# Reshaping a minibinder against a bacterial SET domain protein

A tryptophan on one of the target's strands was the landmark of this site, offering a broad aromatic surface amid charged side chains. The target was a bacterial SET domain-containing protein, and its partner a 92-residue minibinder. All structures and effects on binding described here are a prediction model's presumably reasonable guesses, and none was measured.

Target sequence: MRKFKCDWENDVVVKNSTIHGKGIFALNDIPEEELVMVIRGEVITGKECVRREEEDNNVYIFWNGRYYIDTINTEKIKYINHDCDPNCYVDDRDKETLNLISLREIKKGEELTIDYGYDEIYDDCFCLTCANPK

Starting binder: SFRKEAKKLVKEKVKILKDFLRYDDLDEDDEEAVIELIKELMKVPRYRKDDELALKLLYEFVKRKIKTIKMESTVREIFEYIAEEIEELLKQ

This is the structural model for those sequences.
């Protein structure tokens, strides 16, 4: 398990996004490979995850191996948006939580994004990278 | 480009494997093997400067893991197909 001195959660803010709805934005430059925040939420089974995705149209659930983390009731992480060339990634932490880590340096004002993988959330990609391809 | 093909392979396999975990009854050992492979696949895009090295490391992981999976397991066959796809991509 990787160790971090601190996180950068107070260095990000939720506001309106050009990608989709709201998004998470950097208030200060964040170096690459820093812990932005710990991803927390309601820990659920795969069966319950399927039910929430199919019956409740819940799009805020993260995979954590045998279990899933539903972030729908969170203040910041639920608003993380997708990009095919993201500046963040999700990494292992423990059986109940995940780490949101900067993949590269994130400049002040930049929106934080991850690659959703497109396996449970979207059929088509409308991220900024895909909207401005070739 | 090689980077685009590597990312496409990763996304495709992660989706298939997550669906397999979600909808198939796996024993505990097979389930753990699939979870480990998904985690290793997700590391590939993180090697932003050397996609070939990332795929070589993944290939070596898959080859080692196959040896620990029961001969008749469907999971072993899936790992073997993934190893073949990685090898074909590396030959380009």
């Amino acid at each position: 398990m990787r160790k971090f001195k601190c996180d950068w959660e107070n260095d990000v803010v939720v506001k309106n996004s050009t990608i989709h709805g709201k998004g998470i934005f950097a208030l200060n430059d964040i170096p690459e490979e820093e812990l932005v925040m710990v991803i927390r939420g309601e820990v659920i089974t795969g069966k319950e995850c399927v039910r929430r995705e199919e019956e409740d149209n819940n799009v805020y659930i993260f995979w954590n191996g045998r279990y899933y983390i539903d972030t729908i009731n969170t203040e910041k992480i639920k608003y993380i948006n997708h990009d095919c060339d993201p500046n963040c990634y999700v990494d292992d932490r423990d059986k109940e939580t995940l780490n949101l880590i900067s993949l590269r340096e994130i400049k002040k004002g930049e929106e934080l994004t991850i690659d959703y993988g497109y396996d449970e959330i979207y059929d088509d990609c409308f991220c900024l990278t895909c909207a401005n391809p070739k | 480009s090689f980077r685009k093909e590597a990312k496409k392979l990763v996304k495709e396999k992660v989706k298939i494997l997550k669906d397999f975990l979600r909808y198939d009854d796996l024993d505990e050992d097979d389930e753990e093997a699939v979870i480990e492979l998904i985690k290793e696949l997700m590391k590939v895009p993180r090697y932003r400067k050397d996609d070939e090295l990332a795929l070589k490391l993944l290939y070596e992981f898959v080859k080692r893991k196959i040896k620990t999976i029961k001969m008749e397991s469907t999971v072993r066959e899936i790992f073997e197909y993934i190893a073949e796809e990685i090898e074909e991509l590396l030959k380009q």

At the start, the binder surrounded that tryptophan, target Trp63, with Lys18 and Leu21 from its first helix and Ile35, Ile38, Lys39 and Met42 from its second. Salt bridges reached out to target Glu53, Arg66, Asp91, Asp92 and Asp115.

## 1. Phenylalanine in place of Lys7, tyrosine in place of Arg46

Binder Lys7, in the first helix, grazed target Cys84. Arg46, in the second, lay against target Tyr89 and Leu103, hydrogen-bonded to the Val90 backbone and paired with Asp91. The modelled interface deteriorated sharply, leaving no reliable pose. Losing the arginine's polar contacts may have contributed, though the two mutations could not be separated.

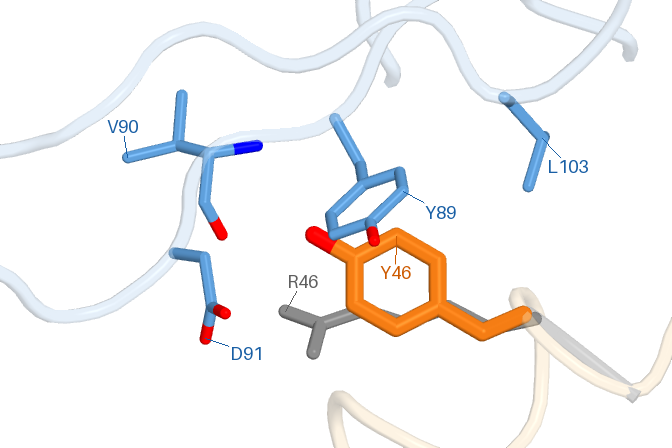
Tyrosine (orange) in place of Arg46 (gray), overlaid on the earlier pose, with target Tyr89, Val90, Asp91 and Leu103 in blue. Each close-up shows one of several predicted models, with close polar atoms joined by dashes; the discussion ignores those that don't recur across predictions.

## 2. Isoleucine in place of Arg22

Arg22, on the binder's first helix, touched target Val50 and formed a salt bridge with Glu53. The mutant was predicted to bind better and became the running best. The pose shifted, seating Ile22 against target Gly46 and Lys47. Binder Leu21 left target Trp63, and binder Arg46 lost its bonds to Val90 and Asp91. A compact hydrophobic side chain apparently suited this target helix well enough to outweigh those losses.

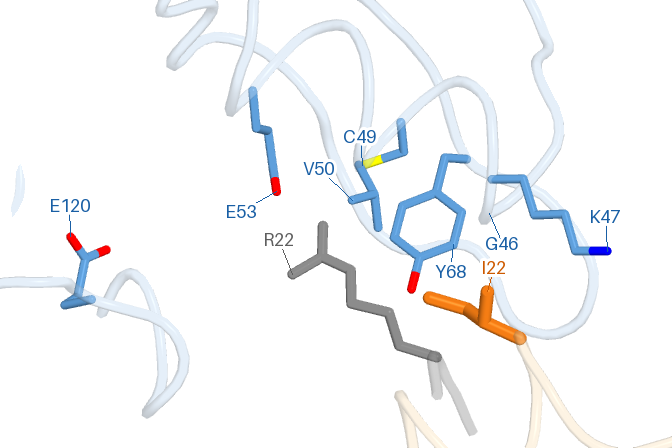
Isoleucine in place of Arg22, with target Gly46, Lys47, Val50 and Glu53.

## 3. Leucine in place of Lys7, proline in place of Lys11

In the shifted pose, binder Lys11 rested on target Tyr118, which Lys7 just brushed. Predicted binding was much worse. Pro11 still met Tyr118, but Leu7 found no lasting partner, and binder Lys39 lost its packing against target Asp92. Proline lacks a backbone amide hydrogen and probably disturbed the first helix.

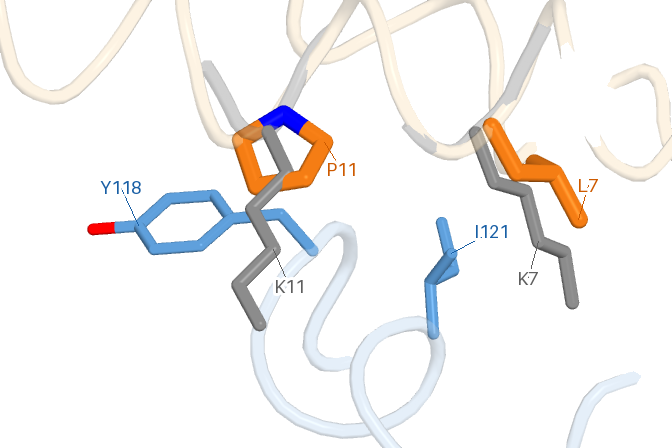
Proline in place of Lys11 and leucine in place of Lys7, with the old binder overlaid on the new pose near target Tyr118 and Ile121.

## 4. Valine in place of Met42, glutamate in place of Pro45

On the binder's second helix, Met42 leaned on target Trp63 and Pro45 skimmed Asp115. The modelled interface deteriorated. Val42 made no stable contact, Glu45 sat near the negative Asp115, and binder Lys11 came off target Tyr118. Shorter reach and charge repulsion were both plausible costs.

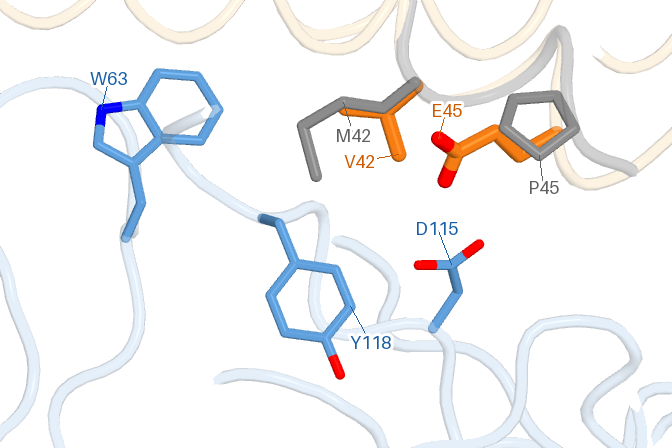
Valine in place of Met42 and glutamate in place of Pro45, with target Trp63, Asp115 and Tyr118.

## 5. Threonine in place of Ile38, glutamine in place of Lys39

Both original second-helix residues touched target Trp63, and Lys39 also lay along Asp92 in a salt bridge. This mutant was predicted to bind worse. Both replacements kept Trp63 contact, and binder Leu21 regained it, but Gln39 offered Asp92 only a hydrogen bond. The missing charge, or a more polar neighbour for the indole ring, could explain the decline.

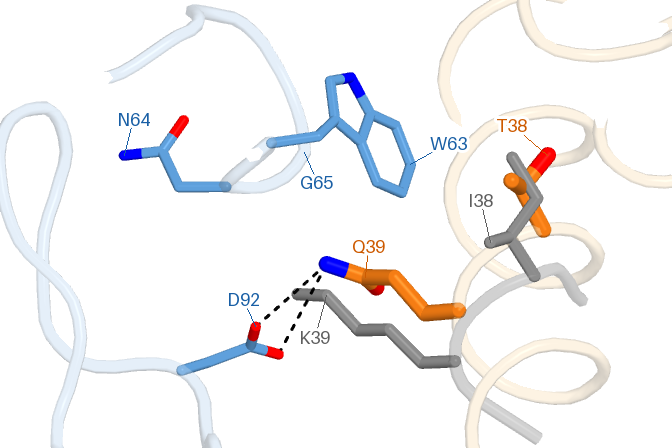
Threonine in place of Ile38 and glutamine in place of Lys39, with target Trp63 and Asp92.

## 6. Asparagine in place of Lys7, arginine in place of Lys18

Binder Lys7 had only a glancing contact with target Tyr118, whereas Lys18 lay against Trp63. The modelled interface deteriorated greatly. Arg18 left the tryptophan to pair with target Glu53 and touch Tyr68. Asn7 met target Tyr122, and binder Val14 and Met42 reached Tyr118. These additions perhaps failed to make up for the lost Trp63 contact.

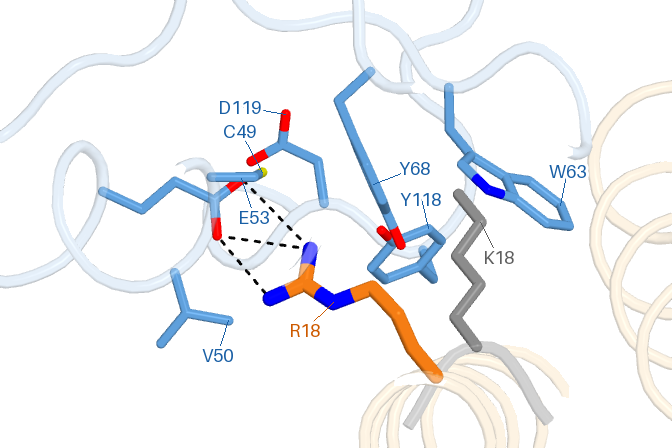
Arginine in place of Lys18, with target Glu53, Trp63 and Tyr68.

## 7. Histidine in place of Lys11, lysine in place of Glu12

Binder Lys11 rested against target Tyr118, while its helical neighbour Glu12 had no regular partner. The modelled interface improved, and both mutations joined Ile22 in the running best. His11 hydrogen-bonded to target Asp115 and Tyr122 and nestled against Gly117 and Tyr122; Lys12 just reached Asp119. Binder Ile22 also gained target Tyr68, and binder Arg48 regained Leu103. A ring able both to pack and to hydrogen-bond seemed well matched here, although reversing the charge near Asp119 may also have helped.

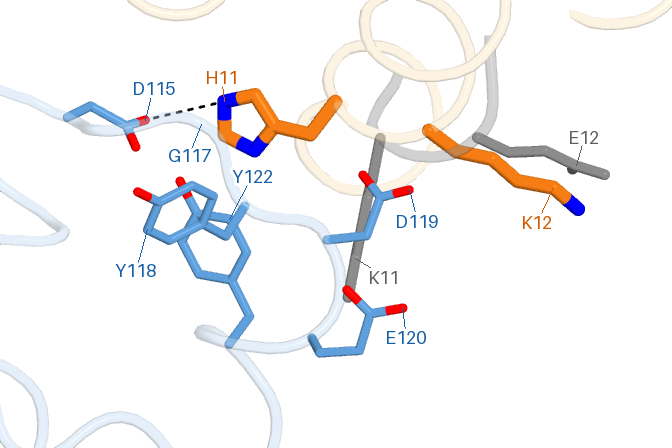
Histidine in place of Lys11 and lysine in place of Glu12, with target Asp115, Gly117, Asp119 and Tyr122.

## 8. Threonine in place of Leu41, lysine in place of Tyr47

Neither Leu41, in the binder's second helix, nor Tyr47, in the following loop, consistently touched the target. The mutant was predicted to bind worse. The replacements made no steady contacts either, so the interface offered no explanation; an effect on the binder's own fold was possible.

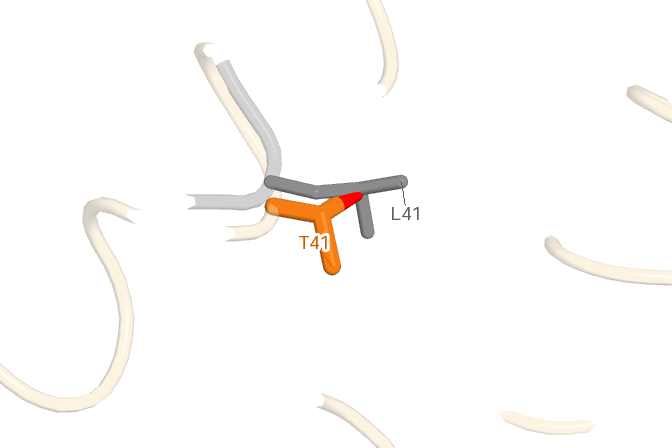
Threonine in place of Leu41, with no target residue near enough to draw.

## 9. Tyrosine in place of Arg46, arginine in place of Lys49

In the running best, Arg46 lay on target Tyr89 and Leu103 and again paired with Asp91, while the binder's loop residue Lys49 was unengaged. The modelled interface deteriorated. Tyr46 preserved the packing without the salt bridge, Arg49 found no partner, and binder Ile22 lost target Tyr68. This suggested that packing alone could not replace the arginine's charge.

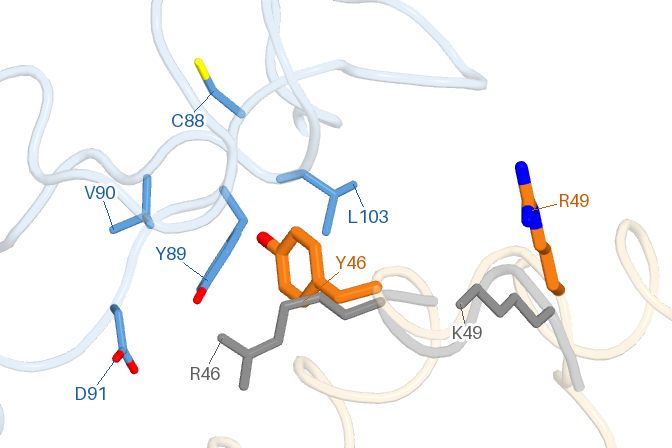
Tyrosine in place of Arg46 and arginine in place of Lys49, with target Tyr89, Asp91 and Leu103.

## 10. Leucine in place of Arg48

From the binder's loop, Arg48 formed a salt bridge with target Asp85 and touched Leu103, though it sat near the similarly charged Arg104. Predicted binding became far worse, and the mutant could not be placed with confidence. The Asp85 pairing was presumably worth more than any relief from repulsion.

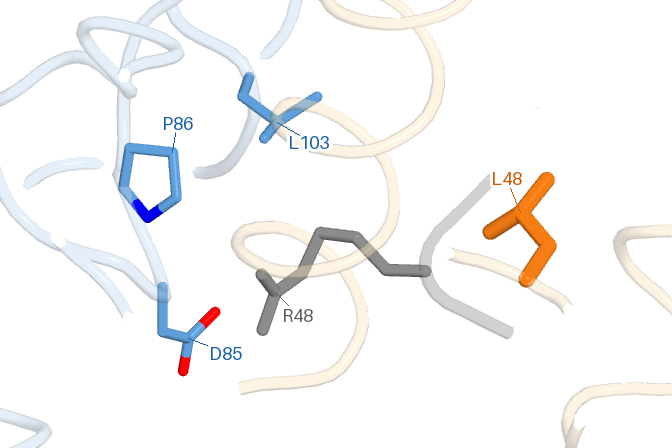
Leucine in place of Arg48, overlaid on the earlier pose, with target Asp85, Pro86 and Leu103.

## 11. Lysine in place of Tyr47

Binder Tyr47, which had no lasting target contact, was now mutated alone. The modelled interface was essentially unchanged, and the running best stood. The lysine was equally unengaged. Its tolerance pointed to threonine in place of Leu41 as the likelier culprit in mutant 8, perhaps through poorer packing within the binder.

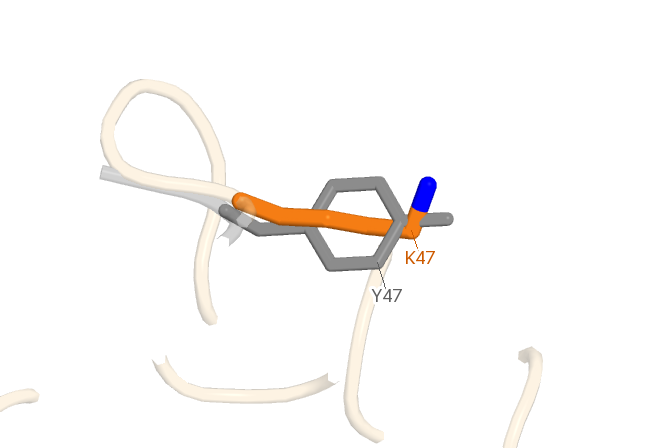
Lysine in place of Tyr47, with no target residue near enough to draw.

## 12. Glutamate in place of Lys18, glutamine in place of Tyr23

Along the binder's first helix, Lys18 flanked target Trp63 and Tyr23 brushed Val50. The mutant was predicted to bind much worse and had no dependable pose. Glutamate offers an indole neither lysine's long hydrocarbon stem nor its positive charge, a plausible cause, though Gln23 may have shared the blame.

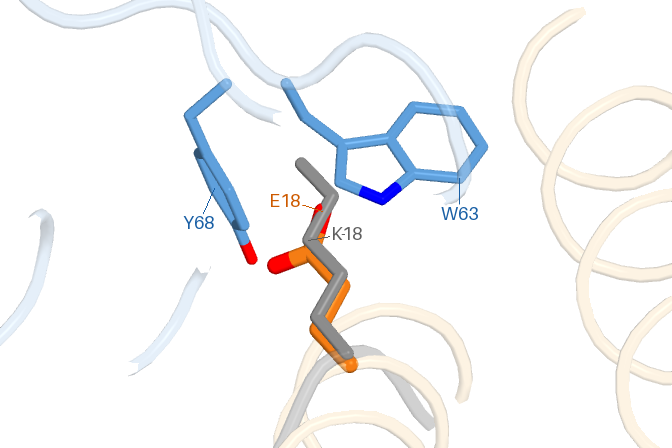
Glutamate in place of Lys18, overlaid on the earlier pose, with target Trp63 and Tyr68.

## 13. Methionine in place of Ile22, valine in place of Glu28

Binder Ile22 fitted against target Gly46, Lys47 and Tyr68, while Glu28, on the second helix, grazed Arg66. The modelled interface deteriorated markedly. Met22 traded target Lys47 for Val50, and Val28 made no steady contact. Binder Glu31 lost its packing with target Arg66, although binder Arg46 recovered its bond to the Val90 backbone. A more flexible residue at 22, or less negative charge near Arg66, might have been responsible.

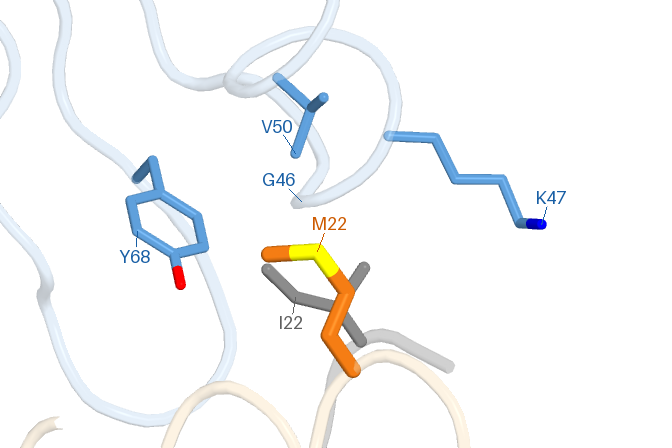
Methionine in place of Ile22, with target Gly46, Lys47, Val50 and Tyr68.

## 14. Leucine in place of both Glu32 and Lys39

These second-helix residues each made a salt bridge, Glu32 to target Arg66 and Lys39 to Asp92, and the lysine also touched Trp63. Predicted binding was far worse, and no convincing pose emerged. Two charge pairs had been removed at once, and leucine was probably a poor companion for the target charges left behind.

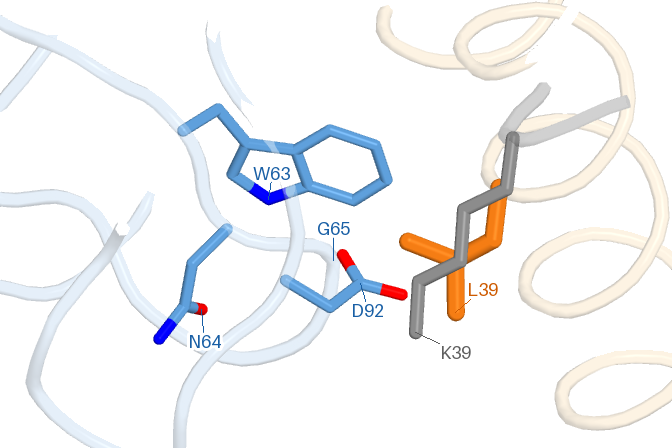
Leucine in place of Lys39, with target Trp63 and Asp92.

## 15. Arginine in place of Ile38, tyrosine in place of Arg46

Binder Ile38 sat against target Trp63, and Arg46 engaged Tyr89, Leu103 and Asp91. The modelled interface deteriorated severely. Arg38 touched target residues Trp63 through Gly65, bonded to the Trp63 backbone and paired with Asp92. Tyr46 kept the packing and bonded to the target's Asp115 backbone, but gave up Asp91. Despite some new first-helix packing, binder His11 lost its Asp115 bond and Ile22 lost target Lys47 and Tyr68. The new contacts seemingly displaced more useful ones.

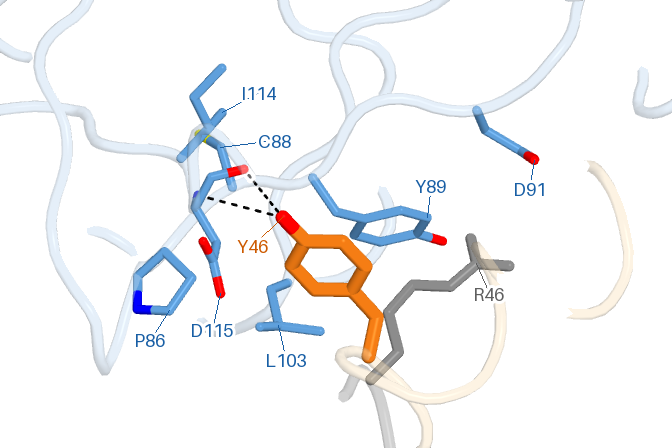
Tyrosine in place of Arg46, with target Tyr89, Asp91, Leu103 and Asp115.

## 16. Glutamate in place of Lys39, isoleucine in place of Arg48

Binder Lys39 and Arg48 paired with target Asp92 and Asp85, respectively. This mutant was predicted to bind far worse. Glu39 still touched target Trp63 but faced Asp92 with a like charge, Ile48 had no stable partner, and binder Ile35 lost target Arg66. Both aspartates appeared to favor positive partners, as earlier mutants had suggested.

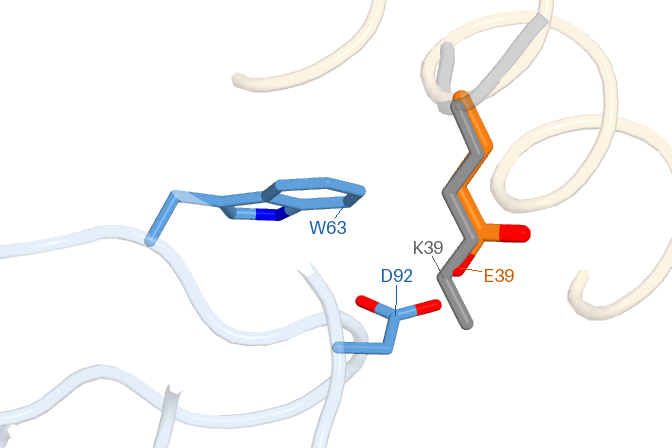
Glutamate in place of Lys39, with target Trp63 and Asp92.

## 17. Arginine in place of Lys12

Lys12, on the binder's first helix, made only light contact with target Asp119. Predicted binding held level, and the lysine was retained. Arg12 brushed the same aspartate, while binder Arg46 regained its hydrogen bond to the target's Val90 backbone. Either positive side chain seemed adequate at this edge.

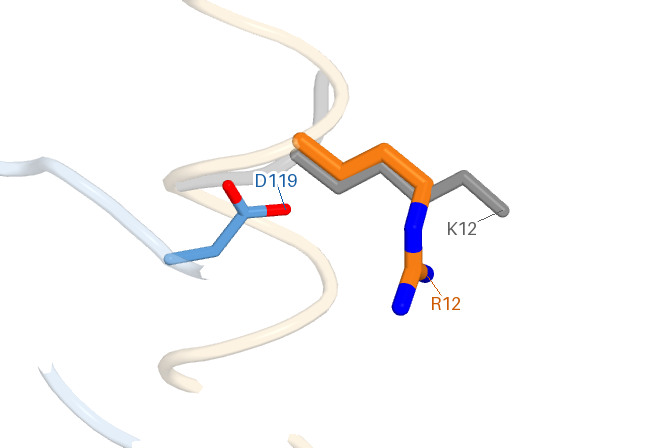
Arginine in place of Lys12, with target Asp119.

## 18. Phenylalanine in place of Tyr23

Binder Tyr23 skimmed target Val50 from the first helix. The modelled interface stayed much the same, so the mutation was not carried forward. Phe23 settled more fully against Val50, but neither that contact nor the missing hydroxyl appeared to matter much.

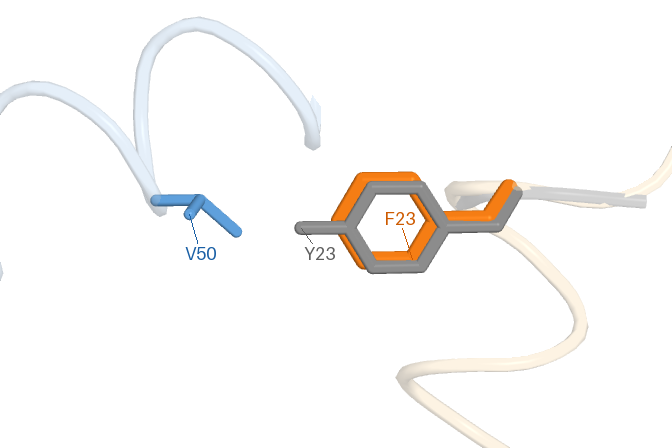
Phenylalanine in place of Tyr23, with target Val50.

## The overall best design

The best design was mutant 7, carrying isoleucine in place of Arg22, histidine in place of Lys11 and lysine in place of Glu12. It was predicted to bind far better than the starting binder, with a confidently modelled interface.

Final binder: SFRKEAKKLVHKKVKILKDFLIYDDLDEDDEEAVIELIKELMKVPRYRKDDELALKLLYEFVKRKIKTIKMESTVREIFEYIAEEIEELLKQ

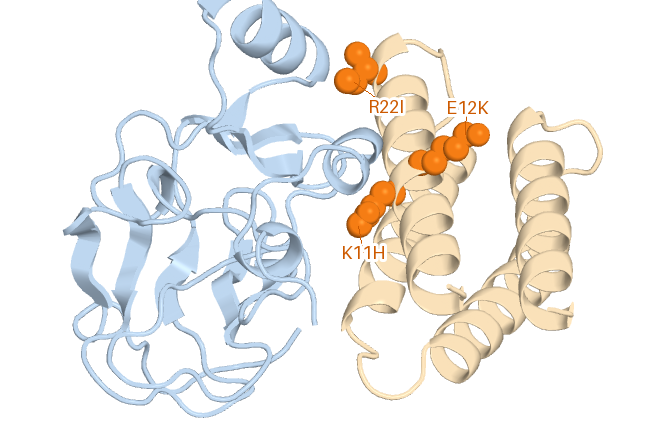
The final complex, with the target pale blue, the binder pale orange and the mutated side chains as orange spheres.

## What this target wants from a binder

The predictions favored surrounding target Trp63 with hydrophobic side chains, binder Ile35, Ile38 and Met42, together with the long stems of Lys18 and Lys39. They preferred isoleucine at binder position 22, against target Gly46, Lys47 and Tyr68, and histidine at 11, bonded to target Asp115 and Tyr122, although the histidine's benefit was never separated from that of Lys12.

Around this centre they favored complementary charges: binder Glu31 and Glu32 for target Arg66, and binder Lys39, Arg46 and Arg48 for target Asp92, Asp91 and Asp85. Of these, only Arg48 was tested alone. Binder positions 12, 23 and 47 tolerated the single mutations tried.

The computed results, mostly from paired mutations, argued against neutralizing or reversing those charges, replacing Lys18, shrinking the side chains around target Trp63, putting proline in the first helix, or making binder Leu41 polar. Additional contacts were not favored for their own sake, particularly when established ones were lost in exchange.